Researcher: The target is a DUF1858 domain-containing protein from Chlamydiota, or possibly one domain of it.

Target sequence: MDKITEDMTIQEIFLKYPEHKDNLAEVLMNSGLGCVGCAASSFETLKEGLMAHGMSEEDLSKIINDLNSVIQKS

Starting minibinder sequence: HHRRRRRRRLARTLARLFELLRDESYSQEDIRDVVDFMLAMFDYIFAQGIIFTEDEINQLYNGLDEARRANPNIPQEYLDRLRDKIDEARRMR

Predicted starting complex, target first:
């Protein structure tokens, strides 16, 4: 099964899993990324966006795990 | 170093987006959304002055052709627009 990785952009994630878009957006909003819509138009990776907000590698790992939990539940 | 890493990342992202287009289960709305993002990404790349290598250009043409062969649901107009962007990227070399 494919996995969401830190090298994907937010828009790429939504495009790959359109059936999970709402739940994926909820994870990103709850993680403190703020305006998911603004971030979705960015060409920055998930890692680049989180690091720009001062988040740690541990925070990134948790977000990645949460996003992958969403797509593993169809 | 930073520019080479960003160039490679953008090329890989486009390649993965071409892989998404191979999925015949995507609705016309899904296909449009993928293609629109790809077209915007090419325009961003051009605005940044990023020049793809010959190998990266060849991989983009291959990705387009693989999507065309795998997914008959992609409107020809979208394939033509994506090809025009790859042609433009090649001309910038």
């Amino acid at each position: 099964m494919d996995k969401i990785t830190e090298d994907m952009t937010i828009q790429e994630i939504f495009l790959k899993y359109p059936e999970h878009k709402d739940n994926l957006a909820e994870v990103l909003m709850n993680s403190g990324l703020g305006c998911v819509g603004c971030a979705a138009s960015s060409f920055e990776t998930l890692k680049e966006g989180l690091m720009a907000h001062g988040m740690s590698e541990e925070d990134l790992s948790k977000i990645i795990n949460d996003l992958n939990s969403v797509i593993q539940k169809s | 170093h930073h520019r080479r890493r960003r160039r490679r990342r953008l090329a890989r992202t486009l390649a993965r987006l071409f892989e998404l287009l191979r999925d015949e289960s995507y609705s016309q709305e899904d296909i449009r959304d993928v293609v629109d993002f790809m077209l915007a990404m090419f325009d961003y790349i051009f605005a940044q002055g990023i020049i793809f290598t010959e190998d990266e250009i060849n991989q983009l043409y291959n990705g387009l052709d693989e999507a065309r062969r795998a997914n008959p649901n992609i409107p020809q107009e979208y394939l033509d627009r994506l090809r025009d962007k790859i042609d433009e990227a090649r001309r910038m070399r």

Modeller: All structures and binding effects here are computed predictions, not measurements.

Researcher: The first trial pairs L20→Q, in the binder's helix 1, with Y26→R in the following loop. What happens?

Modeller: The modelled interface deteriorates. Q20 rests against target L15 and K16 as leucine does, but is more polar. Y26 hydrogen-bonds to the backbone of both residues, while R26 reaches only L15. Either change could be responsible.

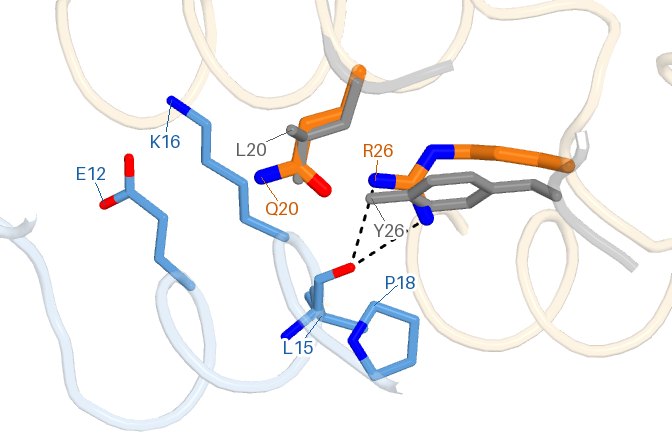
L20→Q and Y26→R near target L15 and K16, with old side chains gray, new ones orange and target residues blue. The close-ups each come from a single predicted structure, whose polar contacts are dashed; a bond that most other predictions lack is treated as absent in the text.

Researcher: What about R16→W in helix 1 with Y44→M in helix 2?

Modeller: The predicted effect is strongly negative, and the binder has no reliable placement. In the baseline, R16 hydrogen-bonds to the target's D7 backbone and forms a salt bridge with its E12, while Y44 lies against target F43. Tryptophan cannot supply that charge, though the swaps aren't separated.

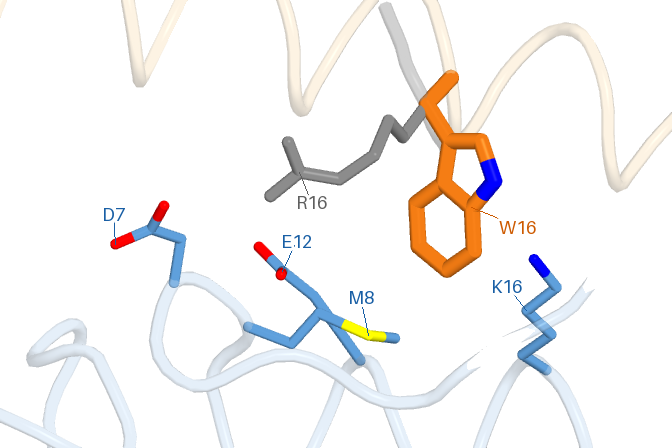
R16→W beside target D7, M8, E12 and K16.

Researcher: And E19→R in helix 1 with M41→Y in helix 2?

Modeller: The modelled interface improves, making this the baseline. Neither residue at 19 holds a steady target contact. Y41 takes over methionine's packing on target F43, which binder A40 now touches too, although binder R9 loses its hydrogen bond to the F43 backbone. Aromatic packing may help, but neither swap is isolated.

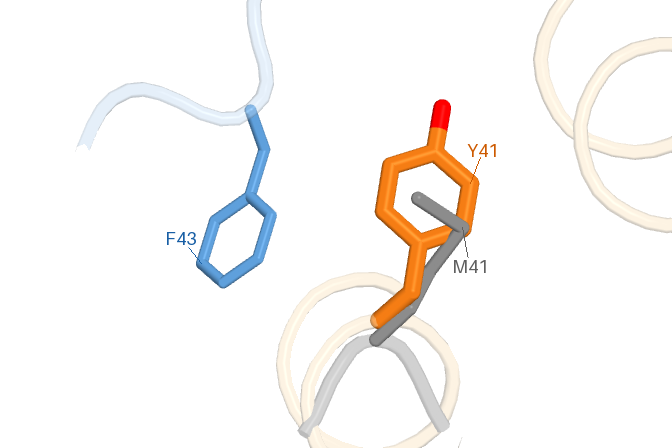
M41→Y beside target F43.

Researcher: How do D33→L and A40→F, both in helix 2, fare?

Modeller: The modelled interface deteriorates sharply, leaving no dependable pose. Binder D33 only grazes target L15, and A40 sits against target F43. A bulky ring may not fit in alanine's space, or losing the aspartate may matter.

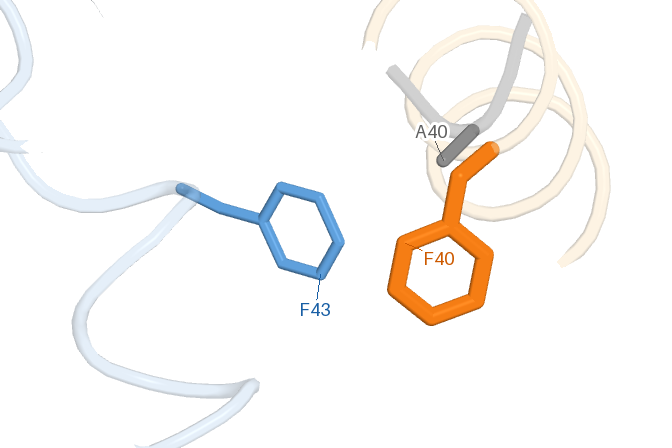
A40→F beside target F43.

Researcher: Next is Y26→K in the loop with F37→Q in helix 2.

Modeller: That has a large negative predicted effect. K26 loses tyrosine's hydrogen bond to the target's L15 backbone. F37 covers target Q11, L15 and F43, but Q37 misses F43, and binder R9 leaves target T45. Both polar anchoring and hydrophobic cover shrink, so either could contribute.

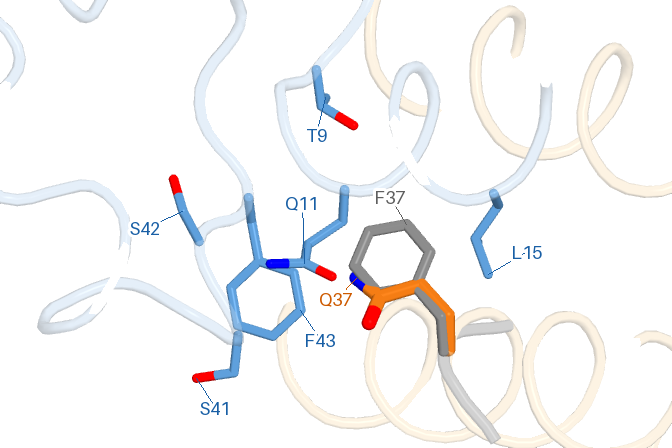
F37→Q among target Q11, L15 and F43.

Researcher: What does D33→Y do alone?

Modeller: The predicted effect is heavily negative, with no trustworthy pose. Aspartate's faint contact with target L15 doesn't explain that. Since the variant carrying leucine here also loses its pose, the position may need something small or acidic.

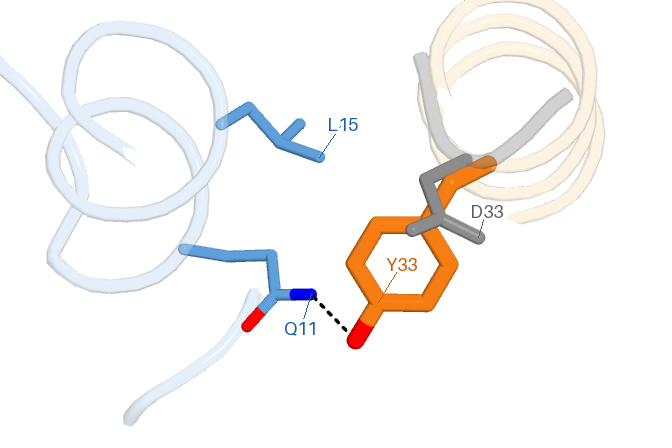
D33→Y near target Q11 and L15.

Researcher: Suppose helix 2 takes Y41→L and Y44→N.

Modeller: The modelled interface is essentially unchanged, and the baseline stays. Both replacements still pack on target F43, as the tyrosines do, so a ring seems optional at these positions.

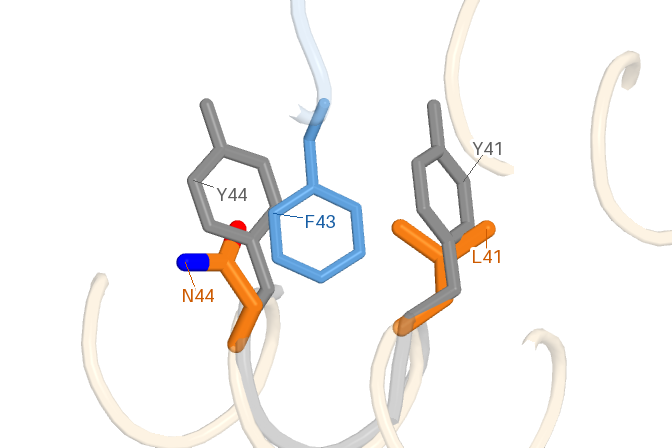
Y41→L and Y44→N around target F43.

Researcher: What comes of F37→Y?

Modeller: The predicted effect is positive, and Y37 joins the baseline. The ring keeps its packing on target Q11, L15 and F43, and the residue gains hydrogen bonds to target T9 and the S42 backbone. The added hydroxyl probably finds polar partners at the rim of this hydrophobic patch.

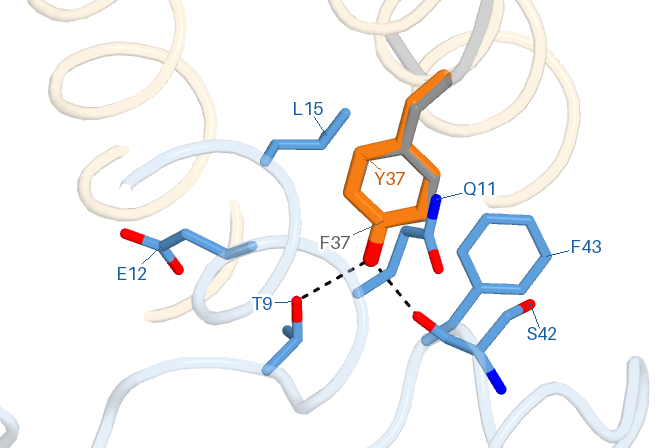
F37→Y among target T9, Q11, L15, S42 and F43.

Researcher: And E29→D, in helix 2?

Modeller: Its predicted effect is neutral, so it isn't kept. The charge is the same, and neither side chain consistently touches the target.

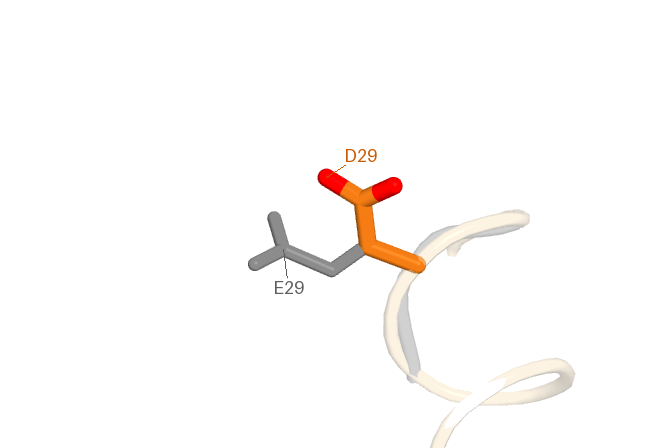
E29→D, with no target residue close enough to draw.

Researcher: How about T13→Q in helix 1 with Y44→G?

Modeller: The modelled interface deteriorates severely, and the placement becomes uncertain. Binder T13 brushes target D7, T9 and E12, where longer glutamine might crowd. Glycine removes the side chain facing target F43 and tends to destabilize helices. Either explanation is possible.

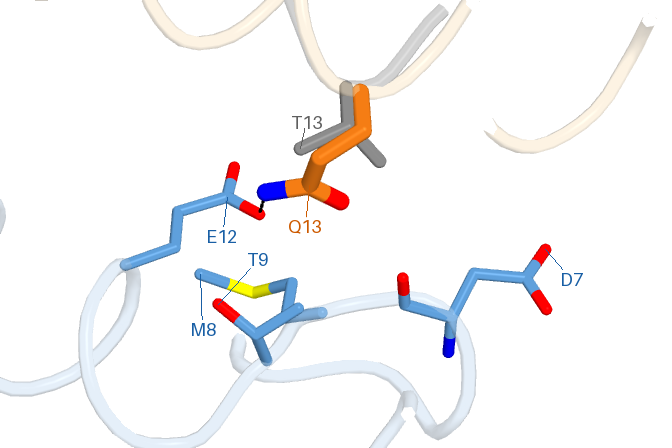
T13→Q near target D7, T9 and E12.

Researcher: What does L20→D give?

Modeller: A negative predicted effect. Aspartate gains a salt bridge with target K16 but gives up leucine's packing on target L15. Together with the earlier glutamine variant, this suggests that hydrophobic cover matters more here than a polar partner for the lysine.

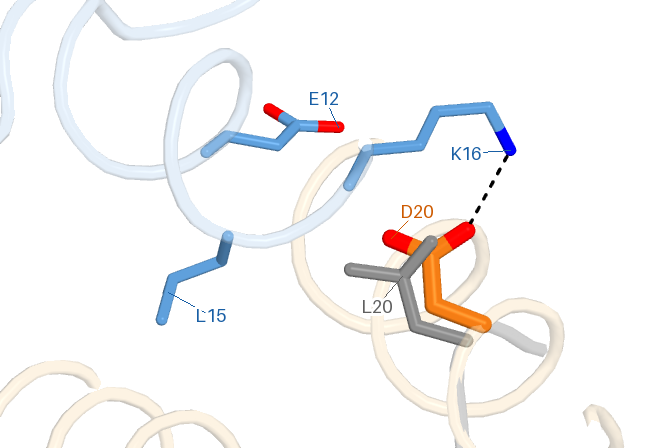
L20→D beside target L15 and K16.

Researcher: Now R9→T in helix 1, together with A40→M.

Modeller: The predicted effect is very negative, and no convincing pose emerges. Binder R9 lies on target T45 and forms a salt bridge with target E48, which short, neutral threonine cannot do. Methionine also adds bulk beside target F43, so the cause remains open.

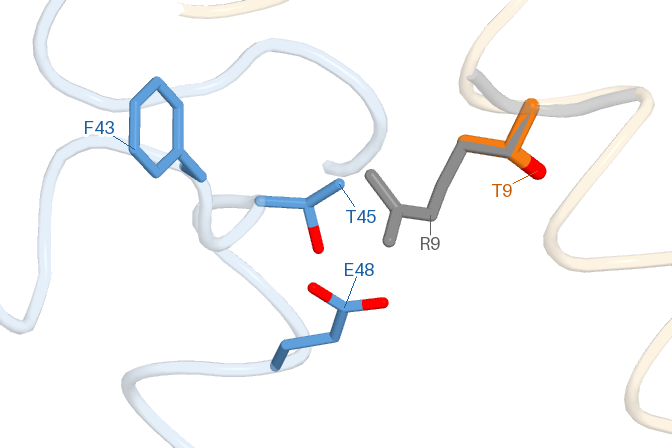
R9→T near target F43, T45 and E48, with the variant laid onto the earlier design's pose.

Researcher: What follows from R16→Q by itself?

Modeller: The modelled interface deteriorates drastically, with no well-defined placement. Arginine hydrogen-bonds to the target's D7 backbone and both packs and pairs with its E12. Glutamine can donate hydrogen bonds but is shorter and uncharged, so reach and positive charge probably matter.

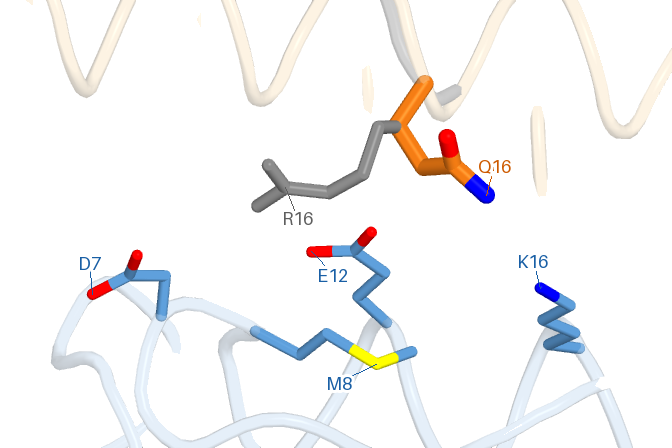
R16→Q near target D7 and E12, with the variant laid onto the earlier design's pose.

Researcher: What about Y26→R with D30→N, in helix 2?

Modeller: The modelled interface improves, and both swaps enter the baseline. R26 hydrogen-bonds to the backbone of target L15 and K16, where Y26 reaches only L15. D30 just skims target P18, whereas N30 bonds to the L15 backbone, plausibly because an amide can donate to a carbonyl. Binder R16 also gains packing on target M8. R26 appears in the first trial's unfavorable pair too, so its value may depend on context.

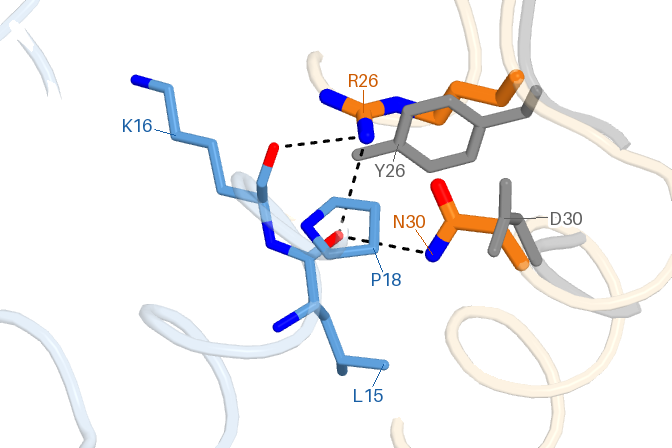
Y26→R and D30→N near target L15, K16 and P18.

Researcher: How does L17→Y in helix 1 with Y44→W turn out?

Modeller: The predicted effect is strongly negative. Y17 keeps leucine's packing on target E12 and adds a hydrogen bond to target T9, while W44 stays on target F43. However, binder R9, R16 and L20 lose packing on target T45, M8 and L15, respectively. The larger rings may shift helix 1.

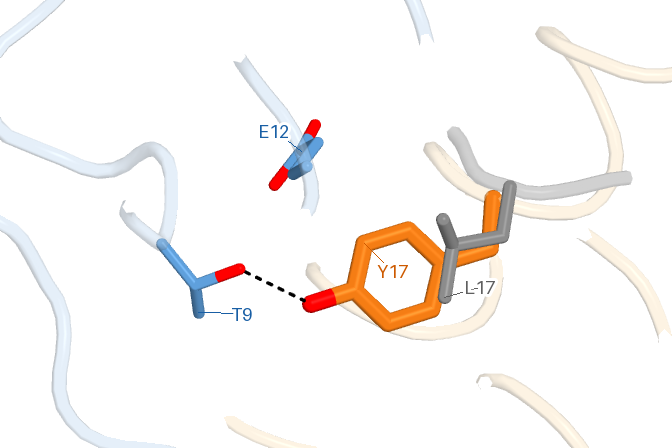
L17→Y beside target T9 and E12.

Researcher: And R16→W, this time with Y44→Q?

Modeller: The modelled interface deteriorates greatly. W16 packs on target M8, E12 and K16, but arginine's D7 hydrogen bond and E12 salt bridge are gone. Q44 still touches target F43. Binder Y37 gains contact with target E12, including a hydrogen bond, yet binder R9, L17 and L20 lose their links to target E48, E12 and L15, respectively. Given the R16→Q result, losing arginine is the likelier cause.

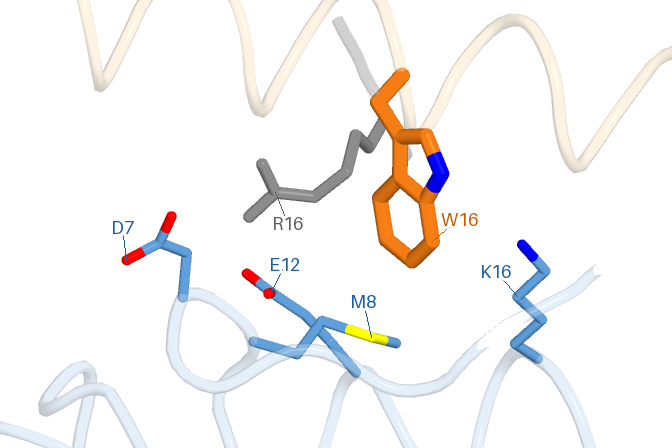
R16→W among target D7, M8, E12 and K16.

Researcher: What is the effect of Y44→H alone?

Modeller: The modelled interface holds about level, and Y44 stays. Histidine's smaller ring also packs on target F43, apparently well enough to substitute.

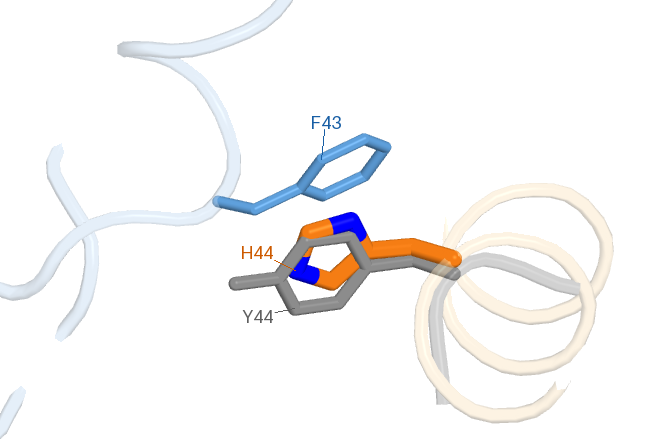
Y44→H beside target F43.

Researcher: What happens with N30→W and Y44→R?

Modeller: The predicted effect is sharply negative, and the binder finds no reliable pose. Tryptophan puts a large ring where asparagine bonds to the target's L15 backbone, and arginine brings a charge beside target F43. Either could be disruptive.

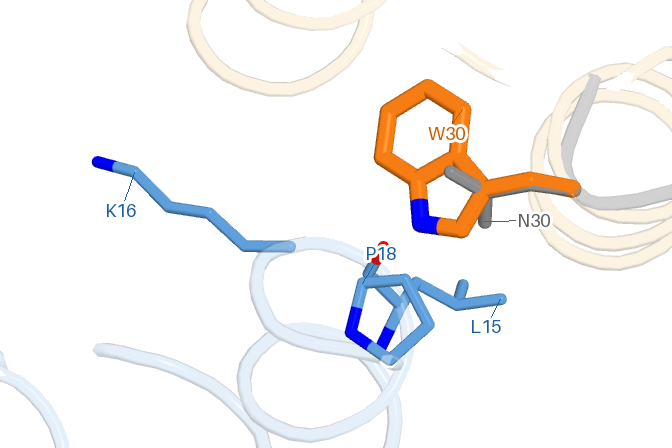
N30→W near target L15, K16 and P18, with the variant laid onto the earlier design's pose.

Researcher: And R9→Y?

Modeller: The modelled interface deteriorates. Tyrosine preserves the packing on target T45 but loses the salt bridge with target E48. Binder R6 pairs with E48 instead, apparently without fully compensating.

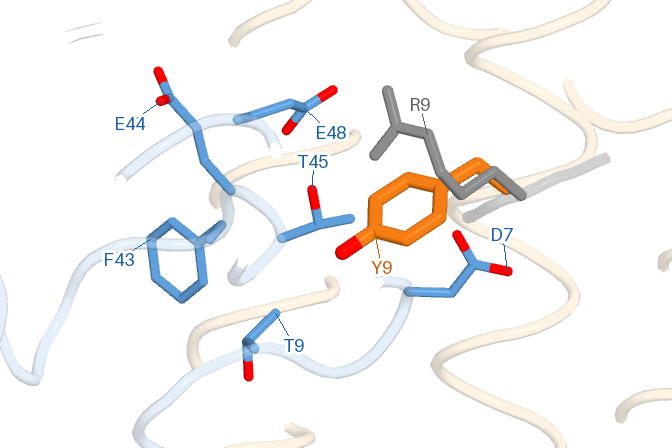
R9→Y near target T45 and E48.

Researcher: Which design comes out best overall?

Modeller: The one carrying E19→R, Y26→R, D30→N, F37→Y and M41→Y. Its modelled interface is confidently placed and improves greatly on the start.

Final sequence: HHRRRRRRRLARTLARLFRLLRDESRSQENIRDVVDYMLAYFDYIFAQGIIFTEDEINQLYNGLDEARRANPNIPQEYLDRLRDKIDEARRMR

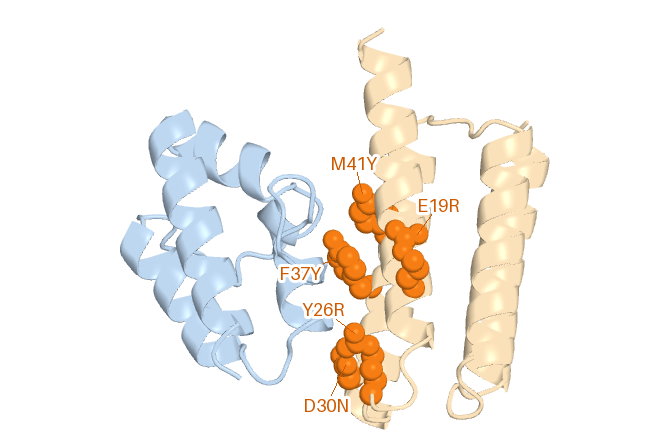
The final complex, with the target pale blue, the binder pale orange and side chains that differ from the start as orange spheres.

Researcher: So what does this target want from a binder?

Modeller: The predictions favor arginines at binder positions 16 and 9, meeting target E12 and E48, with R16 also bonding to the target's D7 backbone. Around target L15, they favor hydrophobic L20 and V34, plus hydrogen-bond donors at 26 and 30 for the target's backbone. Tyrosine at 37 combines packing on target Q11, L15 and F43 with hydrogen bonds to T9 and S42.

Binder positions 40, 41 and 44 surround target F43. Leucine at 41 with asparagine at 44 is tolerated, as is histidine at 44. The predictions disfavor replacing the arginines at 9 and 16, putting aspartate at 20 or putting tyrosine at 33. Extra bulk at 13, 17, 30 and 40 also looks risky, though that evidence comes only from paired swaps.